# Side-chain substitutions in a minibinder against phosphopantetheine adenylyltransferase

The target is phosphopantetheine adenylyltransferase from Anaeromyxobacter dehalogenans.

Target sequence: MNRAAIYPGSFDPLTNGHLAIIQRGLNLFDRLVVAVANNPQKSPMFTVDERKALIREAVGNDPRVEVDSFDGLMVDYARTRGIPKVLRGLRAVSDFEYEFQLANMNKKLLPEFESVFVMTGEDYFFVSARLVREVAVFGGNVEGLVPPNVLEALQRKLGRPPRT

Starting binder: EFEDLEELAEKTFDDEDVEVVKKLLKEISKAFKKKNYKEAFELLLKLYDLLNSRGFDFLIVFLVDDGDDPYLEFYMIYKKN

The two are predicted to dock like this:
């Protein structure tokens, strides 16, 4: 049985919430493709290559995890990869409505498309990458919300010394 | 490996908890069918809180589409306390 899934996101940057979902995904699937969505209409804090590197570092050499990127529609990427399952996390009411609408649209575009939603009680459940970026830009402390390598990358990107 | 939530609950919970799980699953499905997603999510949080308090790690929700009437299936992974 092929138990592969795609975990798509901007990962700008990777958070401990994302890692929690990756770890849970590896309990469900034999292979997980963590796929950085490239949205040229946005001004990301980190480049696609930076985001991929940060993810790869954070997950280590786990052979079950592949790190990739894609442009355009997630369903087209899923079709190209032959992996019609997508893993998503649920954090709040607004996420659920959005995620369900997105899942229904993807299913219309690819009938074999499946969405798997995970809820977890991890401490980082409510922390988004957007919140991390905003807090960091205003000089706030995001230690404990992101992996250590991401914390260092944020400090370098914002011209601040590493915290010790 | 994950298991169907209702089946696992019947094997591992006492009768009172099983009844609460079954009731919540019915209410979630009803709210989802009516497209009342706020209510469905609030009920999902209650279900999650119950499961977590009983030592289960996380709730998994599949969106199943069999044509015109999509529905939800619920699974969980047993968490060793």
């Amino acid at each position: 049985m092929n138990r592969a899934a795609i975990y798509p996101g901007s990962f700008d940057p990777l958070t401990n919430g994302h890692l929690a979902i990756i770890q849970r995904g590896l309990n469900l699937f034999d292979r997980l493709v963590v796929a950085v969505a490239n949205n040229p209409q946005k001004s990301p804090m980190f480049t696609v290559d930076e985001r991929k590197a940060l993810i790869r570092e954070a997950v280590g050499n786990d052979p079950r995890v592949e790190v990739d990127s894609f442009d355009g529609l997630m369903v087209d990427y899923a079709r190209t990869r032959g992996i019609p399952k997508v893993l998503r996390g649920l954090r709040a009411v607004s996420d659920f409505e959005y995620e369900f609408q997105l899942a229904n649209m993807n299913k219309k575009l690819l009938p074999e498309f499946e969405s798997v939603f995970v809820m977890t009680g991890e401490d980082y459940f409510f922390v988004s990458a957007r919140l991390v970026r905003e807090v960091a830009v205003f000089g706030g402390n995001v230690e404990g919300l992101v992996p250590p390598n991401v914390l260092e990358a944020l400090q370098r990107k914002l011209g601040r010394p590493p915290r010790t | 490996e994950f298991e169907d939530l209702e089946e696992l609950a019947e094997k591992t919970f006492d009768d009172e908890d099983v009844e609460v799980v079954k009731k919540l699953l019915k209410e979630i499905s009803k709210a989802f069918k009516k497209k009342n997603y706020k209510e469905a999510f609030e009920l999902l949080l209650k279900l999650y809180d119950l499961l977590n308090s009983r030592g289960f790690d996380f709730l998994i929700v599949f969106l199943v589409d069999d044509g015109d009437d999509p529905y939800l299936e619920f699974y969980m992974i047993y968490k060793k306390n």

Every structure here, and every gain, loss or tie, is a computed estimate rather than a measurement.

## Round 1: lysine 35 to glycine

Predicted affinity is about the same with glycine. The binder's Lys35 sits in a loop and has no consistent contact with the target, so there may be little to lose. The variant cannot be placed reliably on the target, however, and the starting design remains the parent.

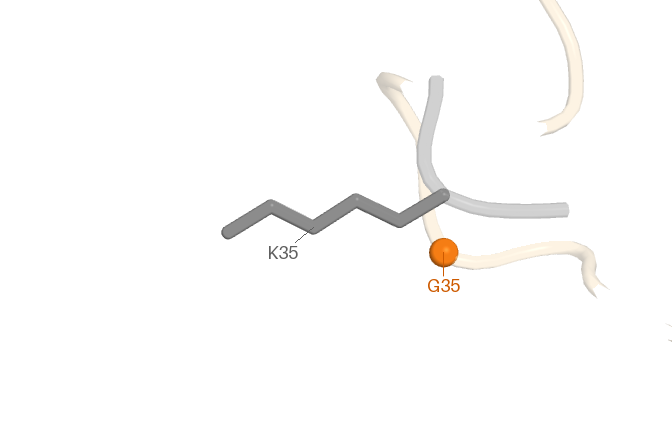
Lysine 35 to glycine, with no target residue near enough to draw; in all close-ups the old side chain is gray, the new one orange and target residues blue. Throughout, dashed lines are the polar contacts of just the one model drawn; the text counts only contacts that most of the models share.

## Round 2: leucine 63 to isoleucine

This substitution leaves predicted binding essentially unchanged. Leu63, on the binder's first strand, rests against target Phe100 and Ala103 and makes a backbone hydrogen bond to Ser115. Isoleucine keeps that bond and Phe100 but trades Ala103 for Phe117, while binder Phe41 loses target Met119. The changes appear to balance, and leucine stays.

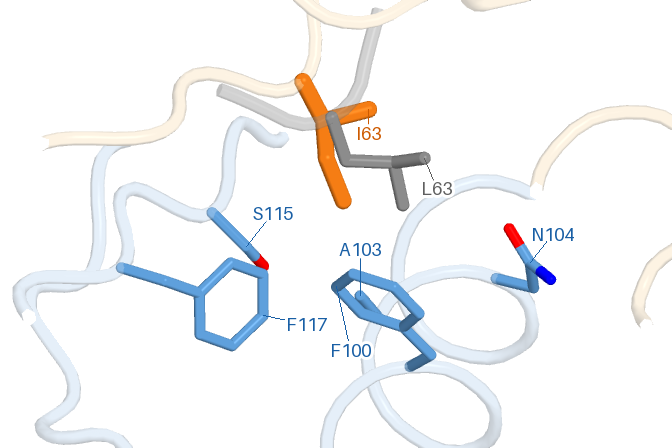
Leucine 63 to isoleucine, beside target Phe100, Ala103, Ser115 and Phe117.

## Round 3: alanine 40 to tyrosine

Tyrosine is predicted to impair binding. Ala40, in the binder's third helix, lies against target Phe96. A much larger ring could crowd that spot, but with no dependable pose for the variant, this is only a guess. Alanine is retained.

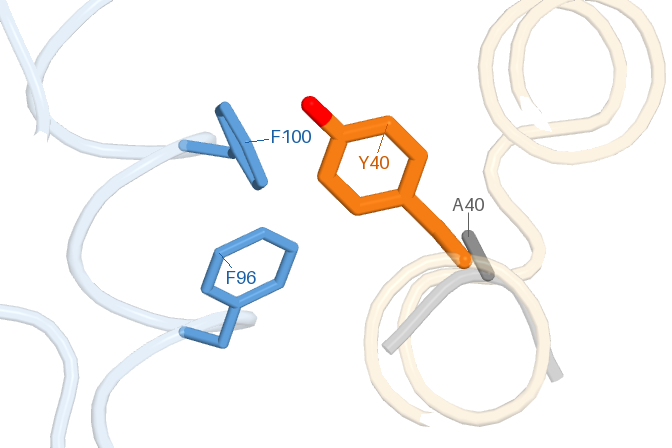
Alanine 40 to tyrosine, near target Phe96 and Phe100.

## Round 4: phenylalanine 32 to leucine, leucine 44 to alanine, aspartate 57 to leucine

Predicted affinity is lower for this combination. In the parent, Phe32 contacts target Phe100, Leu44 contacts Phe96 and Met119, and Asp57 forms a salt bridge with Arg24. Alanine offers less hydrophobic surface, and leucine cannot pair with arginine's charge. Either could hurt, but the variant's pose is uncertain and the effects cannot be separated. The parent stands.

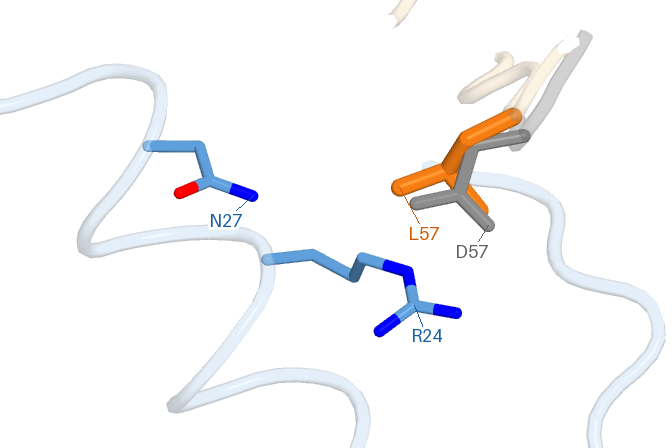
Aspartate 57 to leucine near target Arg24 and Asn27, with the variant overlaid on the parent's pose.

## Round 5: lysine 38 to phenylalanine, valine 61 to isoleucine, isoleucine 77 to serine

Together these are predicted to impair binding. The binder's Lys38 leans on target Val93, Val61 hydrogen-bonds through its backbone to Phe117, and Ile77 touches Asn27 and Leu28. A small polar serine may cover Leu28 poorly, although no trustworthy pose emerges and any of the substitutions could be responsible. None is kept.

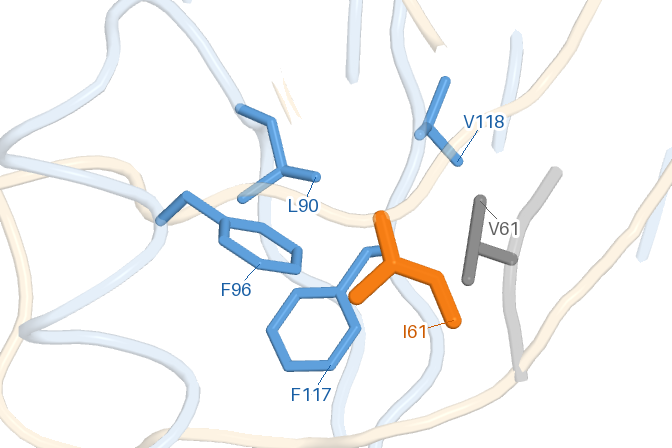
Valine 61 to isoleucine, superposed on the parent's pose, with target Leu90, Phe96, Phe117 and Val118.

## Round 6: leucine 44 to phenylalanine, aspartate 57 to proline, isoleucine 60 to aspartate

The variant has lower predicted affinity and is set aside. Its placement is unresolved, leaving only the parent's contacts to reason from. Phenylalanine adds bulk where Leu44 meets target Phe96 and Met119. Proline removes the charge that pairs with Arg24 and generally suits strands poorly. Aspartate puts a charge where Ile60 meets the nonpolar Leu28. Each is a plausible cost.

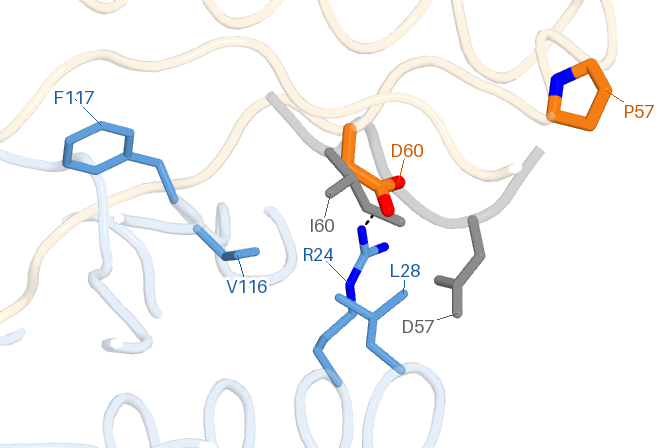
Isoleucine 60 to aspartate and aspartate 57 to proline, with target Arg24, Leu28, Val116 and Phe117.

## Round 7: tyrosine 37 to phenylalanine

There is no appreciable change in predicted affinity. From the binder's third helix, Tyr37 reaches target Phe96, Glu97 and Phe100. Phenylalanine keeps Phe96 and Glu97 but loses Phe100. The hydroxyl seems dispensable, though removing it gains nothing, so the parent keeps tyrosine.

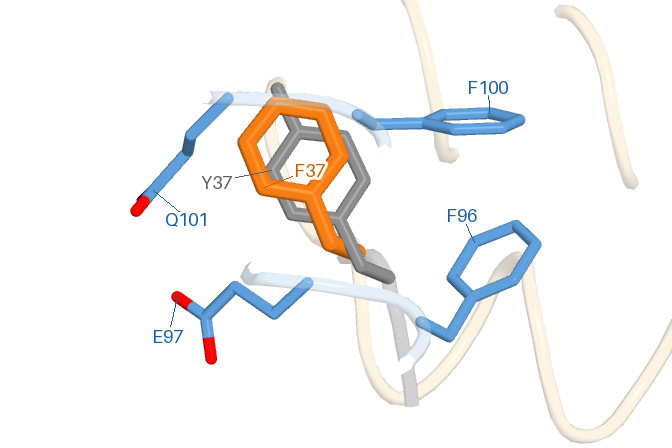
Tyrosine 37 to phenylalanine, facing target Phe96, Glu97 and Phe100.

## Round 8: phenylalanine 32 to leucine

Predicted affinity is much higher with this substitution alone. Phe32, in the binder's second helix, touches only target Phe100, whereas leucine nestles against both Phe96 and Phe100.

The binder also settles into a different position. Its Phe41 gains target Leu90, Phe58 leaves Arg24 and Val118 for Met119, and Leu59 gains Leu28, while Tyr48 loses its hydrogen bond to the Gly121 backbone. The smaller side chain probably permits a better overall fit. Since Leu32 was also in round 4, the loss there likely came from its companions. This variant becomes the parent.

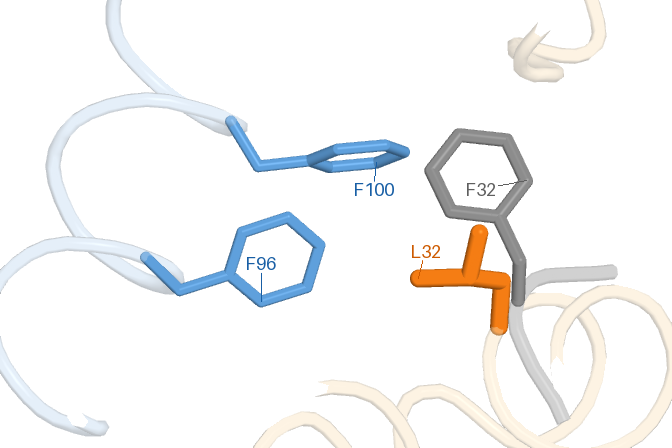
Phenylalanine 32 to leucine, against target Phe96 and Phe100.

## Round 9: leucine 44 to methionine

Methionine is predicted to improve binding. Both side chains extend from the binder's third helix to target Phe96 and Met119, so the contacts alone do not explain the gain. A longer, more flexible hydrophobic chain may fill the space more comfortably. Met44 joins Leu32 in the parent.

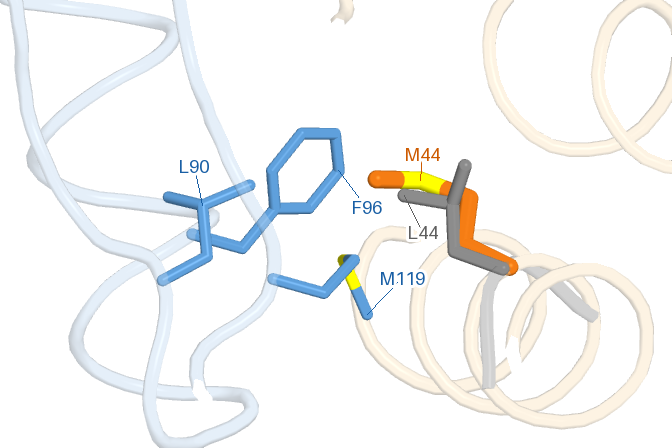
Leucine 44 to methionine, among target Leu90, Phe96 and Met119.

## Round 10: phenylalanine 2 to valine

With valine, predicted affinity is much lower. Phe2, in the binder's N-terminal loop, lies against target Leu28, which valine only grazes, presumably because it is too short. An unfavorable approach between binder Asp49 and target Glu122, both negative, also disappears, but this does not rescue the variant. Phenylalanine stays.

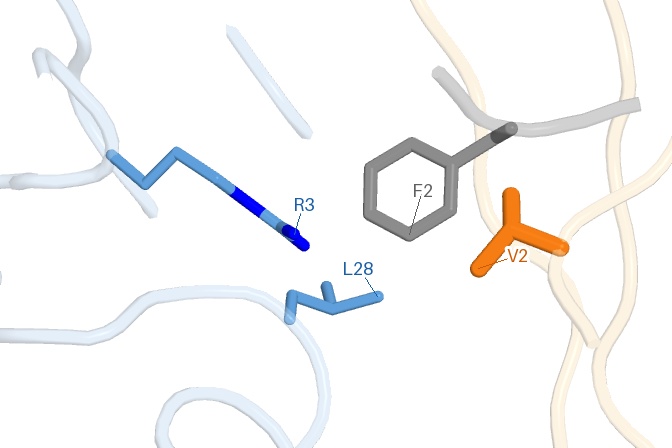
Phenylalanine 2 to valine, next to target Arg3 and Leu28.

## Round 11: isoleucine 77 to phenylalanine

Predicted binding holds about level. Either side chain reaches target Leu28 from the binder's second strand, suggesting that this spot accepts differently shaped hydrophobic groups. Binder Asp49 again moves away from target Glu122, with no evident benefit. The parent is unchanged.

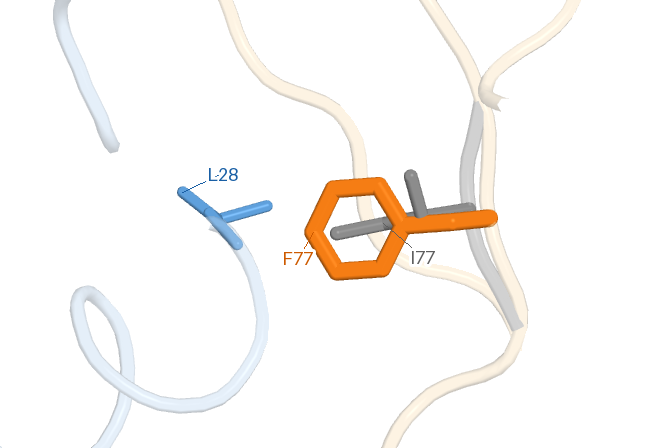
Isoleucine 77 to phenylalanine, beside target Leu28.

## Round 12: phenylalanine 2 to methionine, lysine 38 to tyrosine, alanine 40 to glycine

This set is predicted to impair binding severely and is dropped. Met2 still meets target Leu28 and Tyr38 still meets Val93, but Gly40 gives up alanine's faint contact with Phe96. Elsewhere, binder Leu32 loses Phe100 and Ile77 loses Leu28, although Tyr48 regains its hydrogen bond to Gly121. Glycine might loosen the third helix, but no single substitution can be blamed.

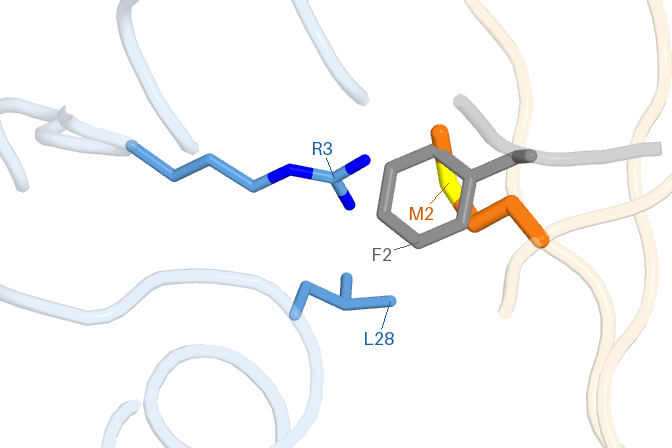
Phenylalanine 2 to methionine, near target Arg3 and Leu28.

## Round 13: phenylalanine 62 to valine

Predicted affinity is far lower. In the current parent, the binder's first strand pairs with the target one residue along from where it started, so Phe62 now makes the backbone hydrogen bond to Ser115. Its ring lies against target Phe100, Ala103 and Asn104.

Valine loses all of these and merely brushes Ser115 and Val116. Other contacts rearrange too, with binder Leu32 leaving Phe100 and Phe58 moving from Met119 to Arg24 and Leu28. The ring appears to anchor this pose, and it is retained.

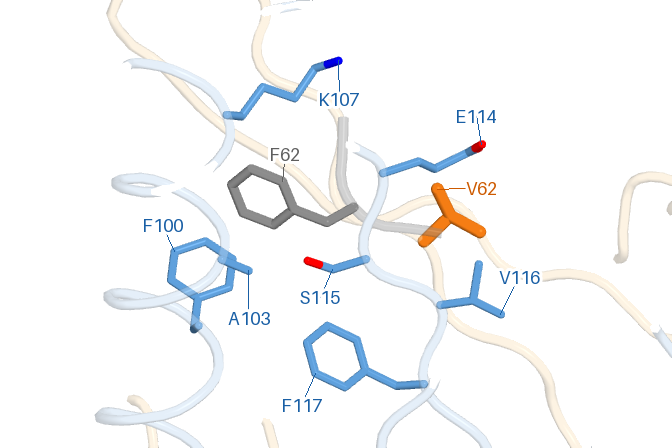
Phenylalanine 62 to valine, with target Phe100, Ala103, Ser115 and Val116.

## Round 14: leucine 72 to methionine

A large drop in predicted affinity follows. Methionine reaches target Phe96 and Phe100 from the binder's second strand just as Leu72 does, although binder Phe41 loses Leu90. These contacts hardly account for so large an effect. Leucine's branched shape may matter here, and the parent keeps it. The same swap helped at position 44, so its value depends on the surroundings.

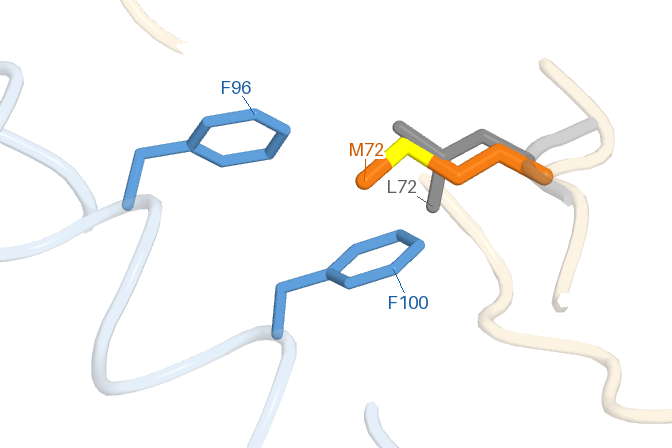
Leucine 72 to methionine, against target Phe96 and Phe100.

## Round 15: phenylalanine 2 to histidine

Histidine is predicted to impair binding. It makes only glancing contact with target Arg3 and Leu28, where Phe2 sits firmly on Leu28, and binder Phe41 loses Leu90. Taken with the valine result, this suggests that the position needs both size and hydrophobicity, which a smaller, polar ring does not supply. Phe2 remains.

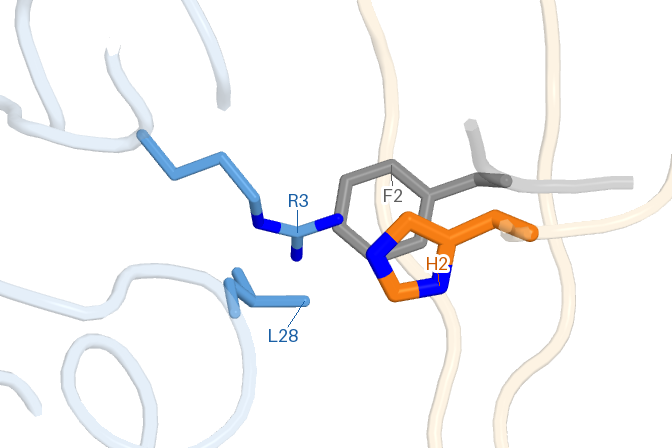
Phenylalanine 2 to histidine, alongside target Arg3 and Leu28.

## Round 16: isoleucine 60 to valine

Predicted affinity is lower with the shorter side chain. Ile60, on the binder's first strand, now makes a backbone hydrogen bond to target Phe117 and presses against both Phe117 and Met119. Valine preserves the Phe117 interactions but falls short of Met119. That lost reach is the likely cost, and isoleucine stays.

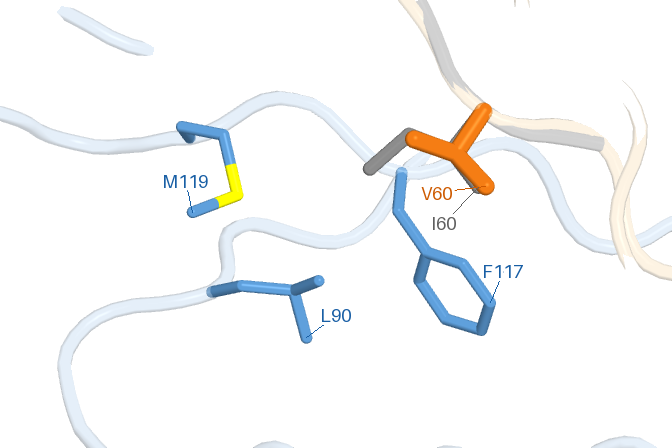
Isoleucine 60 to valine, with target Leu90, Phe117 and Met119.

## Round 17: tyrosine 37 to leucine, leucine 59 to alanine, isoleucine 77 to phenylalanine

The combination is predicted to improve binding. Leu37 keeps tyrosine's contacts with target Phe96, Glu97 and Phe100. Ala59 holds on to Leu28 but gives up Val116, and Phe77 adds Asn27 to its contact with Leu28. Binder Phe41 loses Leu90 and Arg91, while Asp49 moves clear of Glu122.

Phe77 and the relief of that charge repulsion brought no gain in round 11. The benefit may therefore come from the smaller side chains at 37 or 59, or from the substitutions acting together. All are carried into the new parent.

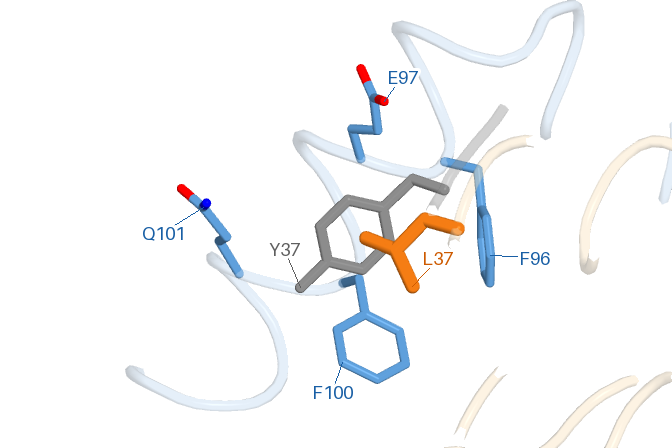
Tyrosine 37 to leucine, facing target Phe96, Glu97 and Phe100.

## Round 18: phenylalanine 2 to valine, phenylalanine 56 to tyrosine, phenylalanine 58 to tyrosine

Predicted affinity is much lower, and the parent stands. Binder Phe2 contacts target Leu28 and Phe29, whereas valine holds neither. Position 56 makes no lasting contact with either ring, and Tyr58 keeps Met119. Binder Leu32 also loses Phe100, and Lys80 loses Asn27. Valine is the leading suspect given round 10, though the tyrosines are not tested separately.

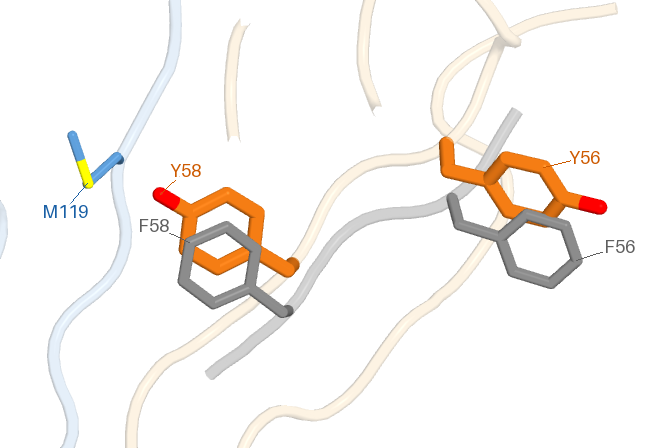
Phenylalanine 58 to tyrosine and phenylalanine 56 to tyrosine, with target Met119.

## The resulting design

The best design is the round 17 variant, carrying Leu32, Leu37, Met44, Ala59 and Phe77. Its interface is confidently modelled, and its predicted affinity is much higher than that of the starting binder.

Final binder: EFEDLEELAEKTFDDEDVEVVKKLLKEISKALKKKNLKEAFELMLKLYDLLNSRGFDFAIVFLVDDGDDPYLEFYMFYKKN

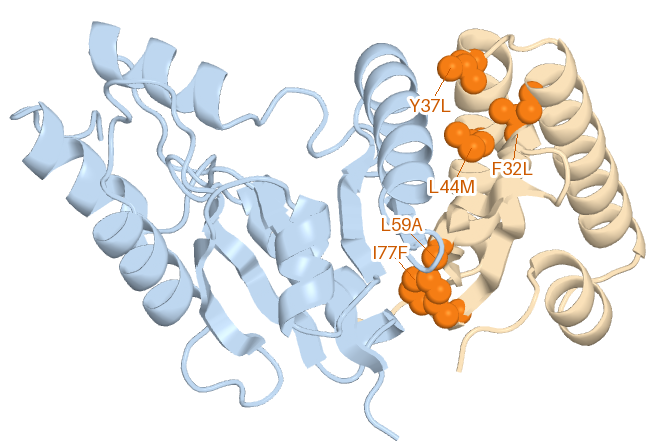
The final complex, with the target pale blue, the binder pale orange and side chains that differ from the start as orange spheres.

## What the predictions favor against this target

The predictions favor closely fitted hydrophobic side chains around target Phe96, Phe100 and Met119. On the binder, that means leucine at 32 and 72 and methionine at 44, supported by Leu37, Phe41, Leu45, Tyr48 and Phe58. Shape seems to matter more than bulk, since the largest predicted gain comes from a smaller residue at 32.

The binder's first strand pairs with target Phe117 and Ser115 through the backbones of residues 60 and 62. Their side chains count too: isoleucine at 60 reaches Met119, and phenylalanine at 62 covers Phe100, Ala103 and Asn104.

Around target Leu28, the models prefer phenylalanine at binder position 2, accept isoleucine or phenylalanine at 77, and accommodate alanine at 59. The salt bridge from binder Asp57 to target Arg24 persists, although its value is never isolated.

The substitutions to avoid, by these predictions, are valine at 2, 60 or 62, histidine at 2, methionine at 72 and, at least in the starting design, tyrosine at 40.